Side-chain replacements in a nanobody against a DUF2442 protein

A glutamate on one of the target's strands, ringed by aromatic and basic nanobody side chains, was the most distinctive residue of this site. The target was a DUF2442 domain-containing protein from Bacillota. Every structure and change in binding described here was computed, and none was measured.

Target sequence: MTGDIVRAQPLEDTILEIEYENGEVRVVNITPFLKGSLFEPLKNDSFFRKVFVNEETGTITWPNGADLCPDVLYMHSVPVSYTQKTGRVHRSSSKTGRVQP

Starting nanobody: QVQLQESGGGLVQAGSSLRLACAATGSTFNIRYMGWYRQAPGKQRGMVAIIATGGGALYADSVKGRFTISRDNAKNTVYLQMNSLKPEDTATYYCHAIQLLGSRPPRPPDGYWGQGTQVTVSS

Backbone model:
Amino acid sequence: MTGDIVRAQPLEDTILEIEYENGEVRVVNITPFLKGSLFEPLKNDSFFRKVFVNEETGTITWPNGADLCPDVLYMHSVPVSYTQKTGRVHRSSSKTGRVQP
Amino acid sequence: QVQLQESGGGLVQAGSSLRLACAATGSTFNIRYMGWYRQAPGKQRGMVAIIATGGGALYADSVKGRFTISRDNAKNTVYLQMNSLKPEDTATYYCHAIQLLGSRPPRPPDGYWGQGTQVTVSS
Repeated sequence: MTGDIVRAQPLEDTILEIEYENGEVRVVNITPFLKGSLFEPLKNDSFFRKVFVNEETGTITWPNGADLCPDVLYMHSVPVSYTQKTGRVHRSSSKTGRVQP
Repeated sequence: QVQLQESGGGLVQAGSSLRLACAATGSTFNIRYMGWYRQAPGKQRGMVAIIATGGGALYADSVKGRFTISRDNAKNTVYLQMNSLKPEDTATYYCHAIQLLGSRPPRPPDGYWGQGTQVTVSS
């Protein structure tokens, strides 16, 4: 069971680097998922690169409403690294300076 | 600036093996991914395999079990061992490297390409 996706970075072609909330970074090729009319626009490189993280669902999403499940992406991905986390308390950490774990 | 130099291509019979190598030179700090793409005449270029600094490797389905990518991080060199070659593996093989020089999210990674090496597999 994976958690939410918190960052997605397009690489070359349809390859994405994705980061999960636990800091795990993985890479996946999403070409196998580009089936059906909803996903056809993703074959266009400029549209593919408009991917963003839906913070409410923890999924990656494209402007036309296409999205991909974090668990499915994890199963087809390979590990890259772990991002060190300093602990994020909240964005209001700017009130009195930085907050570290 | 990263420069990529491929080697190891050639003409072989079906069932044979080849080993490609690609060395990165220049400003090679933080080359996070190295890999191989291929393009046959009349087809779009496609990923064959990529490998991250830590050794995680991603393969195209058509080459799984036959090709193995490996990487020597100290030499900034990526290798592709191609076994059980088939005529449909005939293509120009391009080395690719992706450099990540920071963590700022909207900056796209820097991607670099070699000039390509021809692999031809006769039946």

Numbering runs sequentially along each chain and follows no antibody scheme. The glutamate was target E12, which lay against binder Y37, H96 and W113, while binder R45 formed salt bridges with it and with target D13. In CDR1, R32 and Y33 both engaged target E17. Binder M47, I50, A52, L58 and I98 covered a mostly nonpolar surface that included target L11, I15, V27, V28, V78 and V80. Each design was made from the best one so far, called the template, and compared with it.

1. G56D was predicted to diminish binding greatly. In CDR2, G56 had only grazed target V78 and P79, and with aspartate there the nanobody could not be placed reliably on the target. A charge may have been unwelcome beside those nonpolar residues, or the loop may have needed the backbone freedom of glycine. The starting nanobody remained the template.

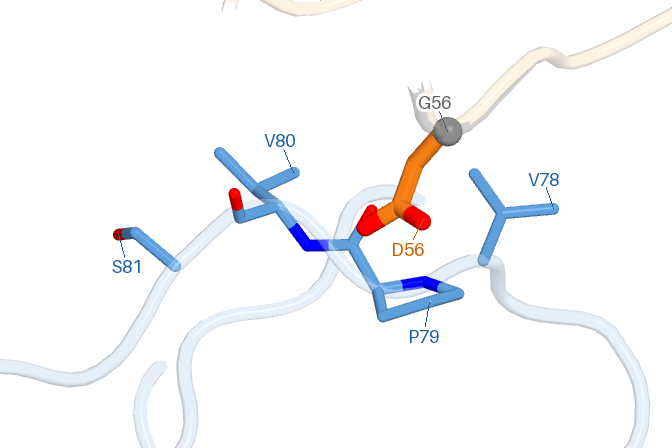
G56D laid onto the earlier pose, with the old residue in gray, the new one in orange and target V78, P79, V80 and S81 in blue. Dashes in these pictures mark polar contacts in a single prediction; the text counts only contacts that most of the models share.

2. I98D scored far below the template and was dropped. This CDR3 isoleucine had rested against target L11, a typical hydrophobic pairing. The variant gave no dependable complex to inspect, but aspartate is shorter and costly to strip of water, so it was probably a poor partner for the leucine.

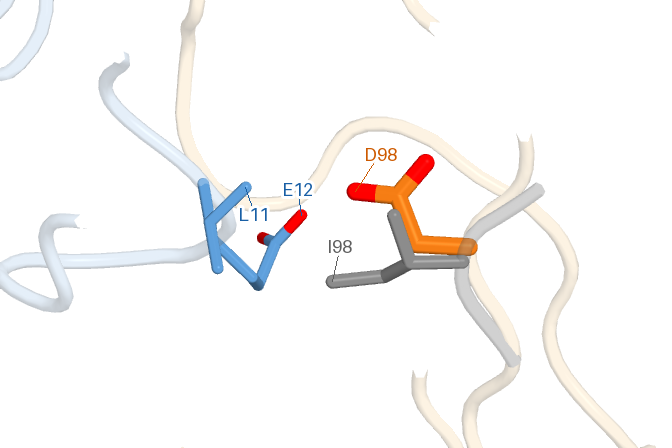
I98D overlaid on the earlier pose, with target L11 and E12.

3. With R32F + G54E + G56V, predicted affinity fell steeply. Binder R32 had formed a salt bridge with target E17 and a hydrogen bond to S81, despite lying near the target's positive R7. The two CDR2 glycines had skimmed target V78, P79 and V80. Phenylalanine cannot form that salt bridge, and larger residues may have crowded CDR2, but the new pose was uncertain and no single replacement could be blamed.

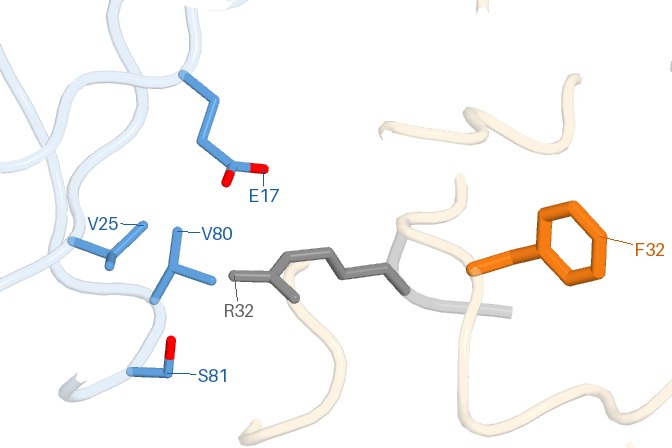
R32F placed on the earlier pose, with target E17, V25, V80 and S81.

4. Y33M made the modelled interaction much weaker. The CDR1 tyrosine had done two jobs, nestling among target L11, E17, V27 and V80 and hydrogen bonding to E17. No credible binding arrangement emerged with methionine. Although similarly hydrophobic, it has neither a broad, rigid ring nor a hydroxyl, which likely explained the loss.

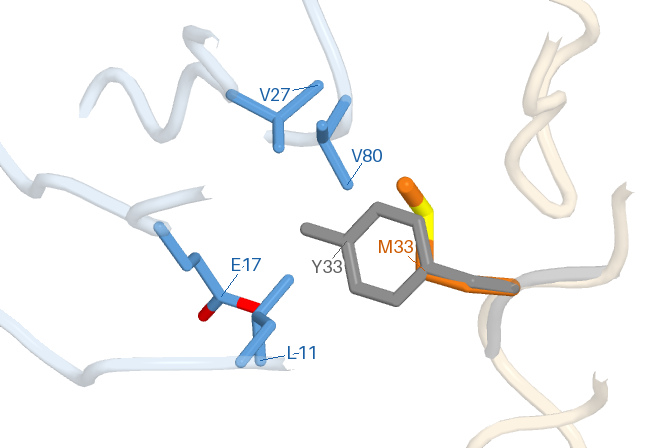
Y33M superimposed on the earlier pose, with target L11, E17, V27 and V80.

5. G111K was predicted to boost binding. This CDR3 glycine had made no lasting contact, whereas lysine formed a salt bridge with target E12 and a hydrogen bond to the backbone of L11. Its long, positive side chain suited the acidic spot, apparently enough to outweigh the nearness of target R49 and a lost contact between binder M47 and target N29. This design became the template.

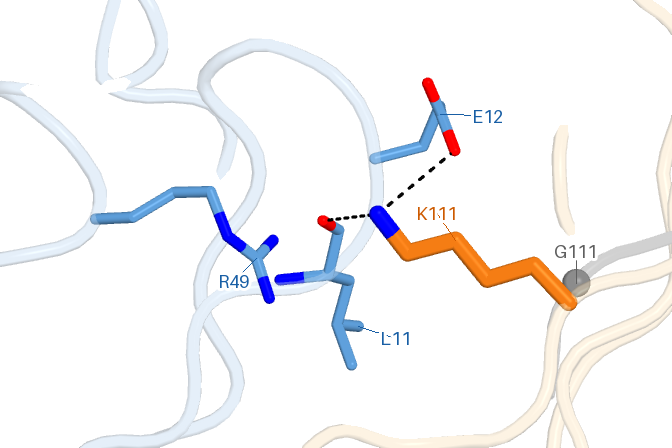
G111K with target L11, E12 and R49.

6. S103R left predicted binding essentially unchanged. Where the CDR3 serine had no regular partner, arginine made a salt bridge with target E19 and leaned on T83, and binder R45 paired with target D13. The new arginine also approached target R7, so repulsion may have offset the gains. The template kept its serine.

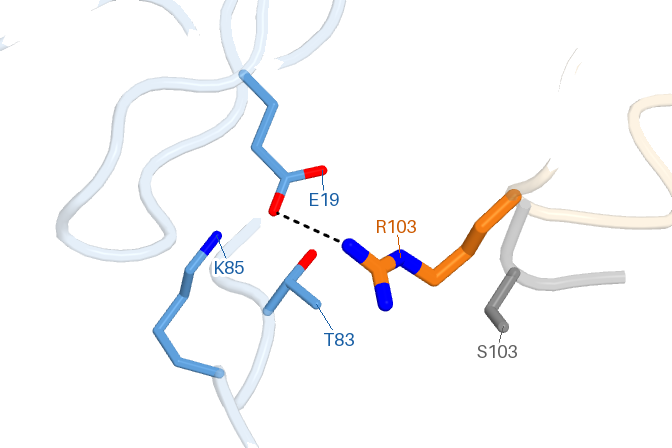
S103R with target E19, T83 and K85.

7. G54Q + A57V + L58R scored far below the template. Among these CDR2 residues, G54 and A57 had only brushed target V80 and V78, respectively, while L58 had sat against V27, V28 and V78. The variant could not be positioned with confidence. A charge among those valines was a plausible cause, though the other two replacements may have contributed.

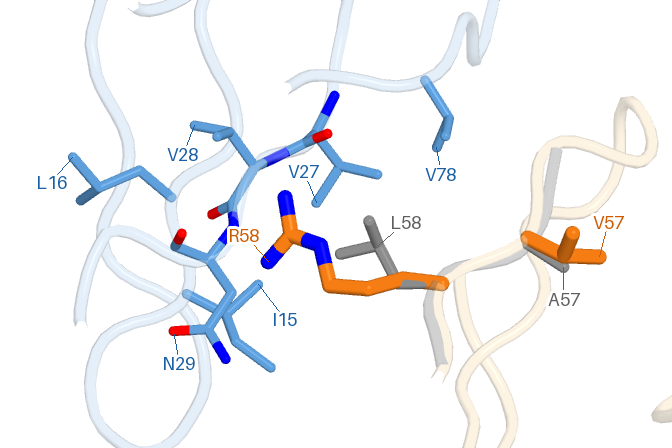
L58R and A57V laid onto the earlier pose, with target I15, L16, V27, V28, N29 and V78.

8. L58V on its own sharply reduced predicted binding. Leucine's contacts with target V27, V28 and V78 gave way to an unreliable pose. Valine is also nonpolar, but it is shorter and branches closer to the backbone, which suggested that this position needed leucine's reach and shape as well as its hydrophobicity.

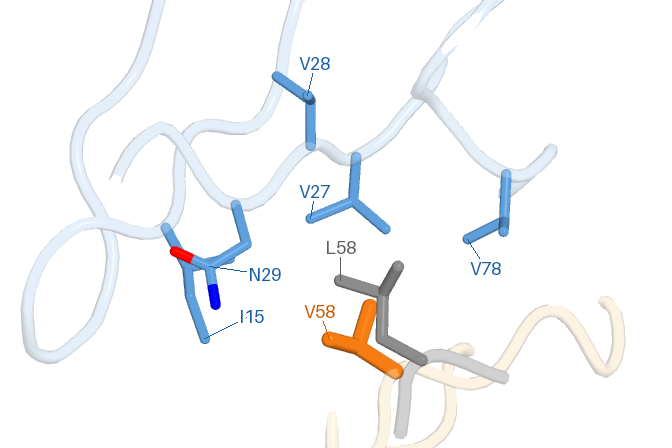
L58V with target I15, V27, V28, N29 and V78.

9. P105L scored about level with the template and was not kept. Neither proline nor leucine stayed in contact with the target from this CDR3 position. Elsewhere, binder R45 gained a salt bridge with target D13, and binder P109 came away from target Q9. Extra hydrophobic surface presumably offered little with nothing to rest against.

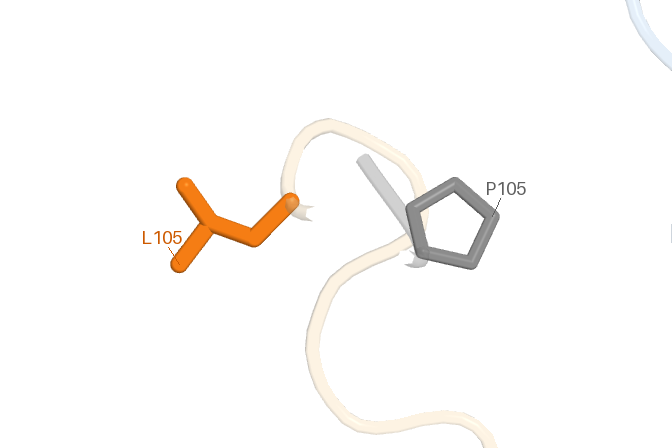
P105L with the old binder laid onto the new pose and no target residue near enough to draw.

10. Predicted affinity fell a long way with G54I + G56Q + A57L. All three small CDR2 residues had made glancing contact with the target stretch from V78 to V80, and their bulkier successors yielded no trustworthy complex. Light contact need not mean spare room: the loop may have lain too close to the target for these side chains, or changed shape without its glycines.

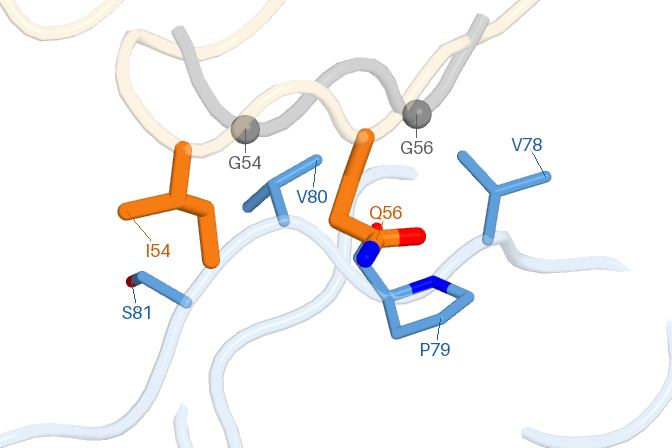
G56Q and G54I with target V78, P79, V80 and S81.

11. With T53I + S103R + P106V, the modelled interaction got stronger. None of the old residues had held a steady contact. Now I53 in CDR2 lay against target V80, and R103 in CDR3 packed and formed a salt bridge with target E19 while its backbone hydrogen bonded to R7. Binder V106 had no consistent partner. Target V80 also gained packing from binder R32 and a backbone-to-backbone hydrogen bond with binder G54, suggesting a snugger fit. Since S103R alone had been neutral, the gain seemed to need at least one of the other replacements. All three joined K111 in the new template.

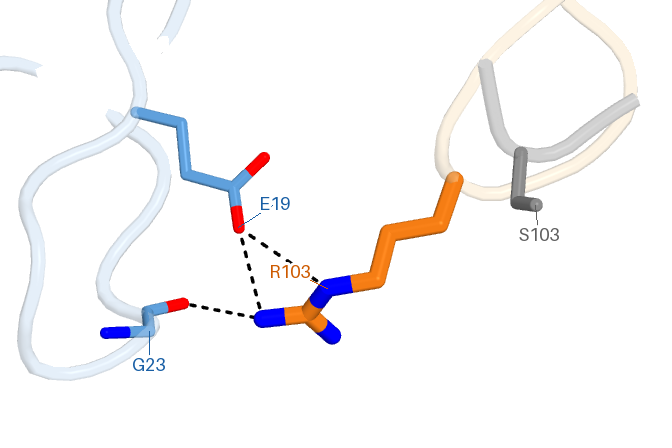
S103R with target E19 and G23.

12. A57T + I98V + R103G was predicted to diminish binding severely. Binder T57 grazed target V78 much as alanine had, but the shorter V98 scarcely reached target L11, and G103 gave up the contacts with target R7 and E19. The nanobody shifted, parting I53 from target V80 and breaking the hydrogen bond from K111 to target L11. A new backbone hydrogen bond from binder M47 to target D13 evidently did not compensate. How much each replacement cost remained unresolved.

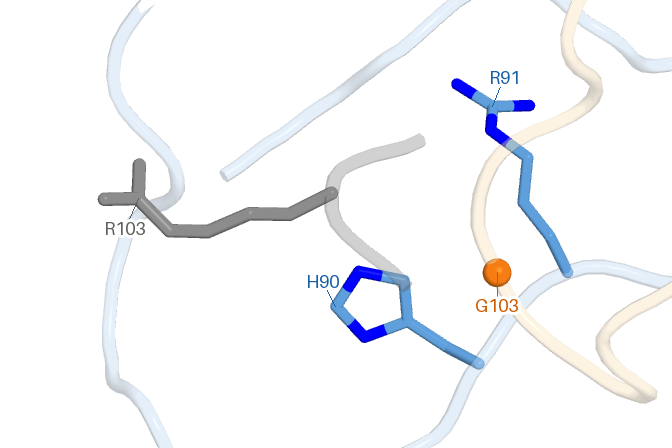
R103G with the old binder overlaid on the new pose, showing target H90 and R91.

13. Predicted binding was greatly reduced by R32F + I53V + R103K. In the template, R32 and R103 had paired with target E17 and E19, respectively, and both R32 and I53 had touched target V80. The variant had no well-defined placement. Both designs containing R32F fared badly, consistent with a need for the E17 salt bridge, but neither tested that replacement alone.

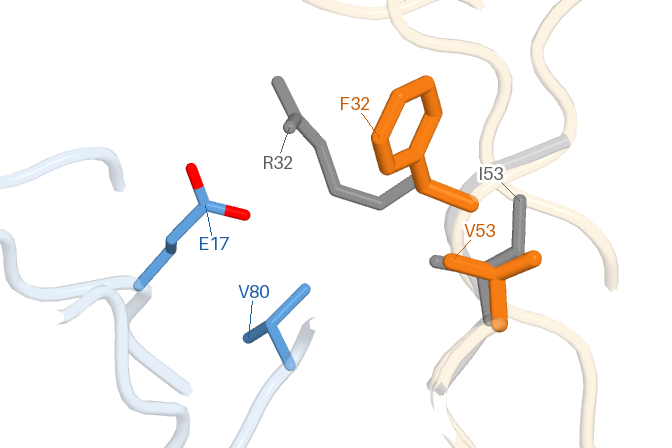
R32F and I53V placed on the earlier pose, with target E17 and V80.

14. G54P + G56A + P105R scored far below the template. Binder G54 lost its backbone hydrogen bond with target V80 on becoming proline, which has no amide hydrogen and restricts the backbone. Binder A56 just brushed target P79, and R105 lost proline's faint contact with target Q9. Binder R32 and I53 also left V80, and R103 lost its backbone bond to target R7, although R45 paired with target D13. A distorted CDR2 was a reasonable, if unproven, explanation.

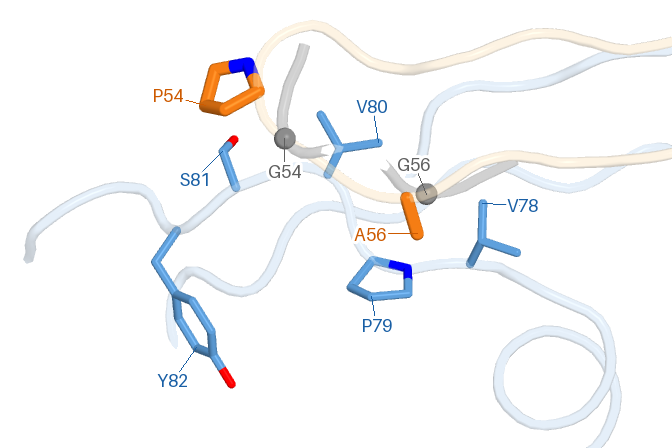
G56A and G54P with target V78, P79, V80, S81 and Y82.

15. After A52E, the modelled interaction became far weaker. Glutamate at this CDR2 position still lay against target V80, as alanine had, but binder R32, Y33 and I53 all lost their packing on that valine. A hydrogen bond did appear between binder H96 and target E12. The larger, charged side chain probably disrupted a cluster in which a methyl group had fitted neatly.

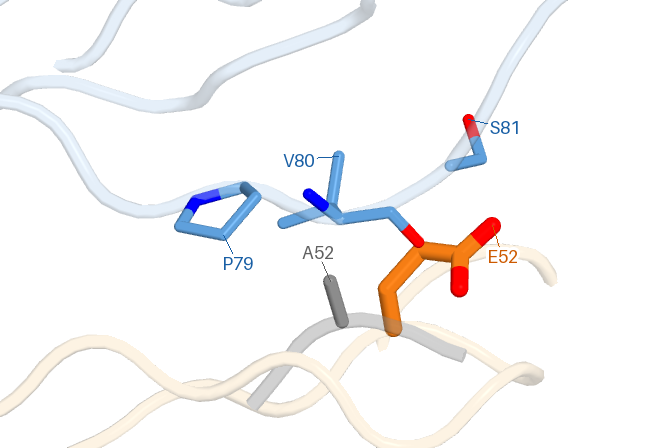
A52E with target P79, V80 and S81.

16. Predicted affinity rose with P109A. The CDR3 proline had rested on target Q9, while alanine made no persistent contact. Instead, the backbone of binder V106 hydrogen bonded to Q9, and binder R103 traded its backbone bond to target R7 for packing against it, despite their like charges. The benefit thus seemed indirect, perhaps because removing a rigid proline let the loop settle differently. This design became the template.

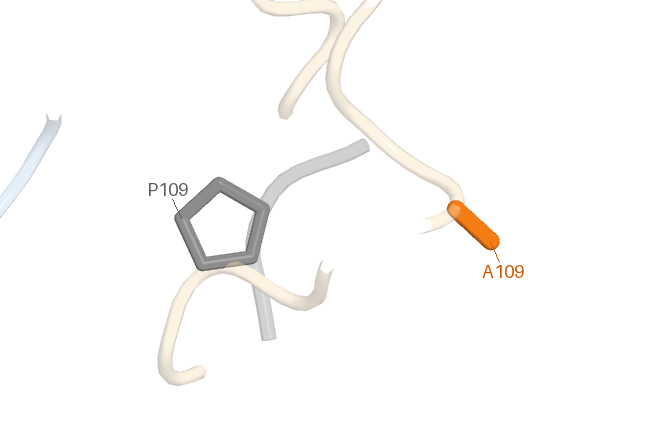
P109A with the old binder superimposed on the new pose and no target residue within drawing range.

17. R104Y was predicted to diminish binding markedly. The CDR3 arginine had hardly met target Q9, whereas tyrosine packed against R7 and Q9 and hydrogen bonded to the target backbone at A8 and Q9. Binder R32 also gained a hydrogen bond to target S81. However, binder G54 lost its backbone bond with target V80, and R103 moved off target R7. The local gains may have come at the expense of the wider fit, and the template kept R104.

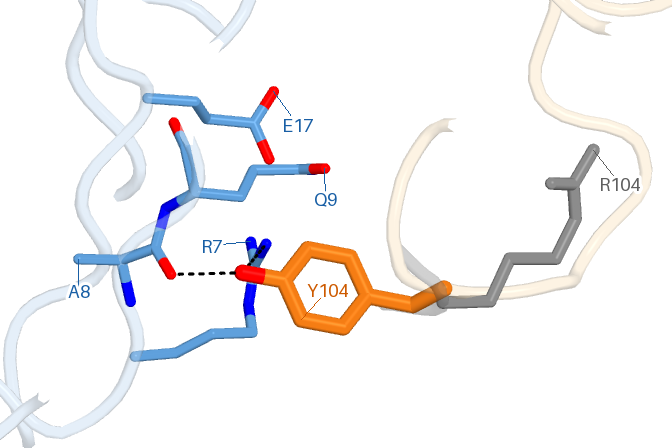
R104Y with target R7, A8, Q9 and E17.

The best overall was design 16, carrying T53I + S103R + P106V + P109A + G111K. Its predicted binding was greatly improved over the starting nanobody, and its interface was modelled with confidence.

Final nanobody: QVQLQESGGGLVQAGSSLRLACAATGSTFNIRYMGWYRQAPGKQRGMVAIIAIGGGALYADSVKGRFTISRDNAKNTVYLQMNSLKPEDTATYYCHAIQLLGRRPVRPADKYWGQGTQVTVSS

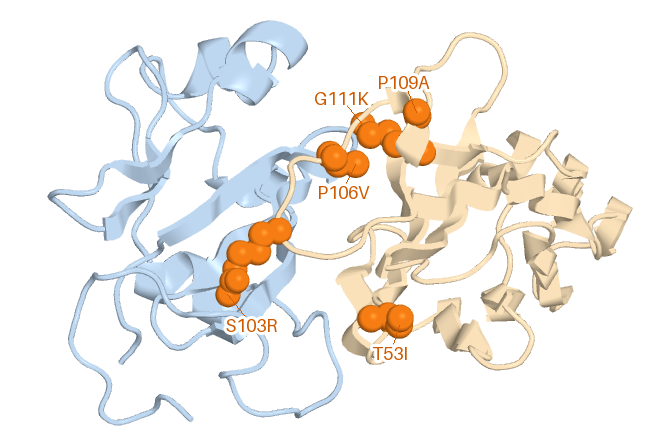
The whole final complex, with the target in pale blue, the binder in pale orange and the side chains that differ from the start as orange spheres.

Against this target, the predictions favored long, positive side chains facing the glutamates: binder K111 and R45 at target E12, R32 at E17, and R103 at E19. The evidence was clearest for K111, while R103 was part of a gain only in combination. Binder Y37 and W113 also flanked E12, and M47 and I50 covered target I15, though none of these was varied.

On the nonpolar surface, the predictions favored an aromatic hydrogen bond donor at binder Y33 and full-length aliphatic side chains at L58 and I98. Near target V78 to V80, they preferred small residues at binder A52, G54 and G56, although G54 was only ever replaced alongside others. In CDR3, alanine was preferred to proline at 109, with V106 meeting target Q9.

The changes to avoid, by these predictions, were putting charges against the hydrophobic patch, shortening the side chains that covered it, and enlarging the CDR2 glycines. New contacts were no guarantee of better predicted binding, particularly when the fit around target V80 was lost in exchange.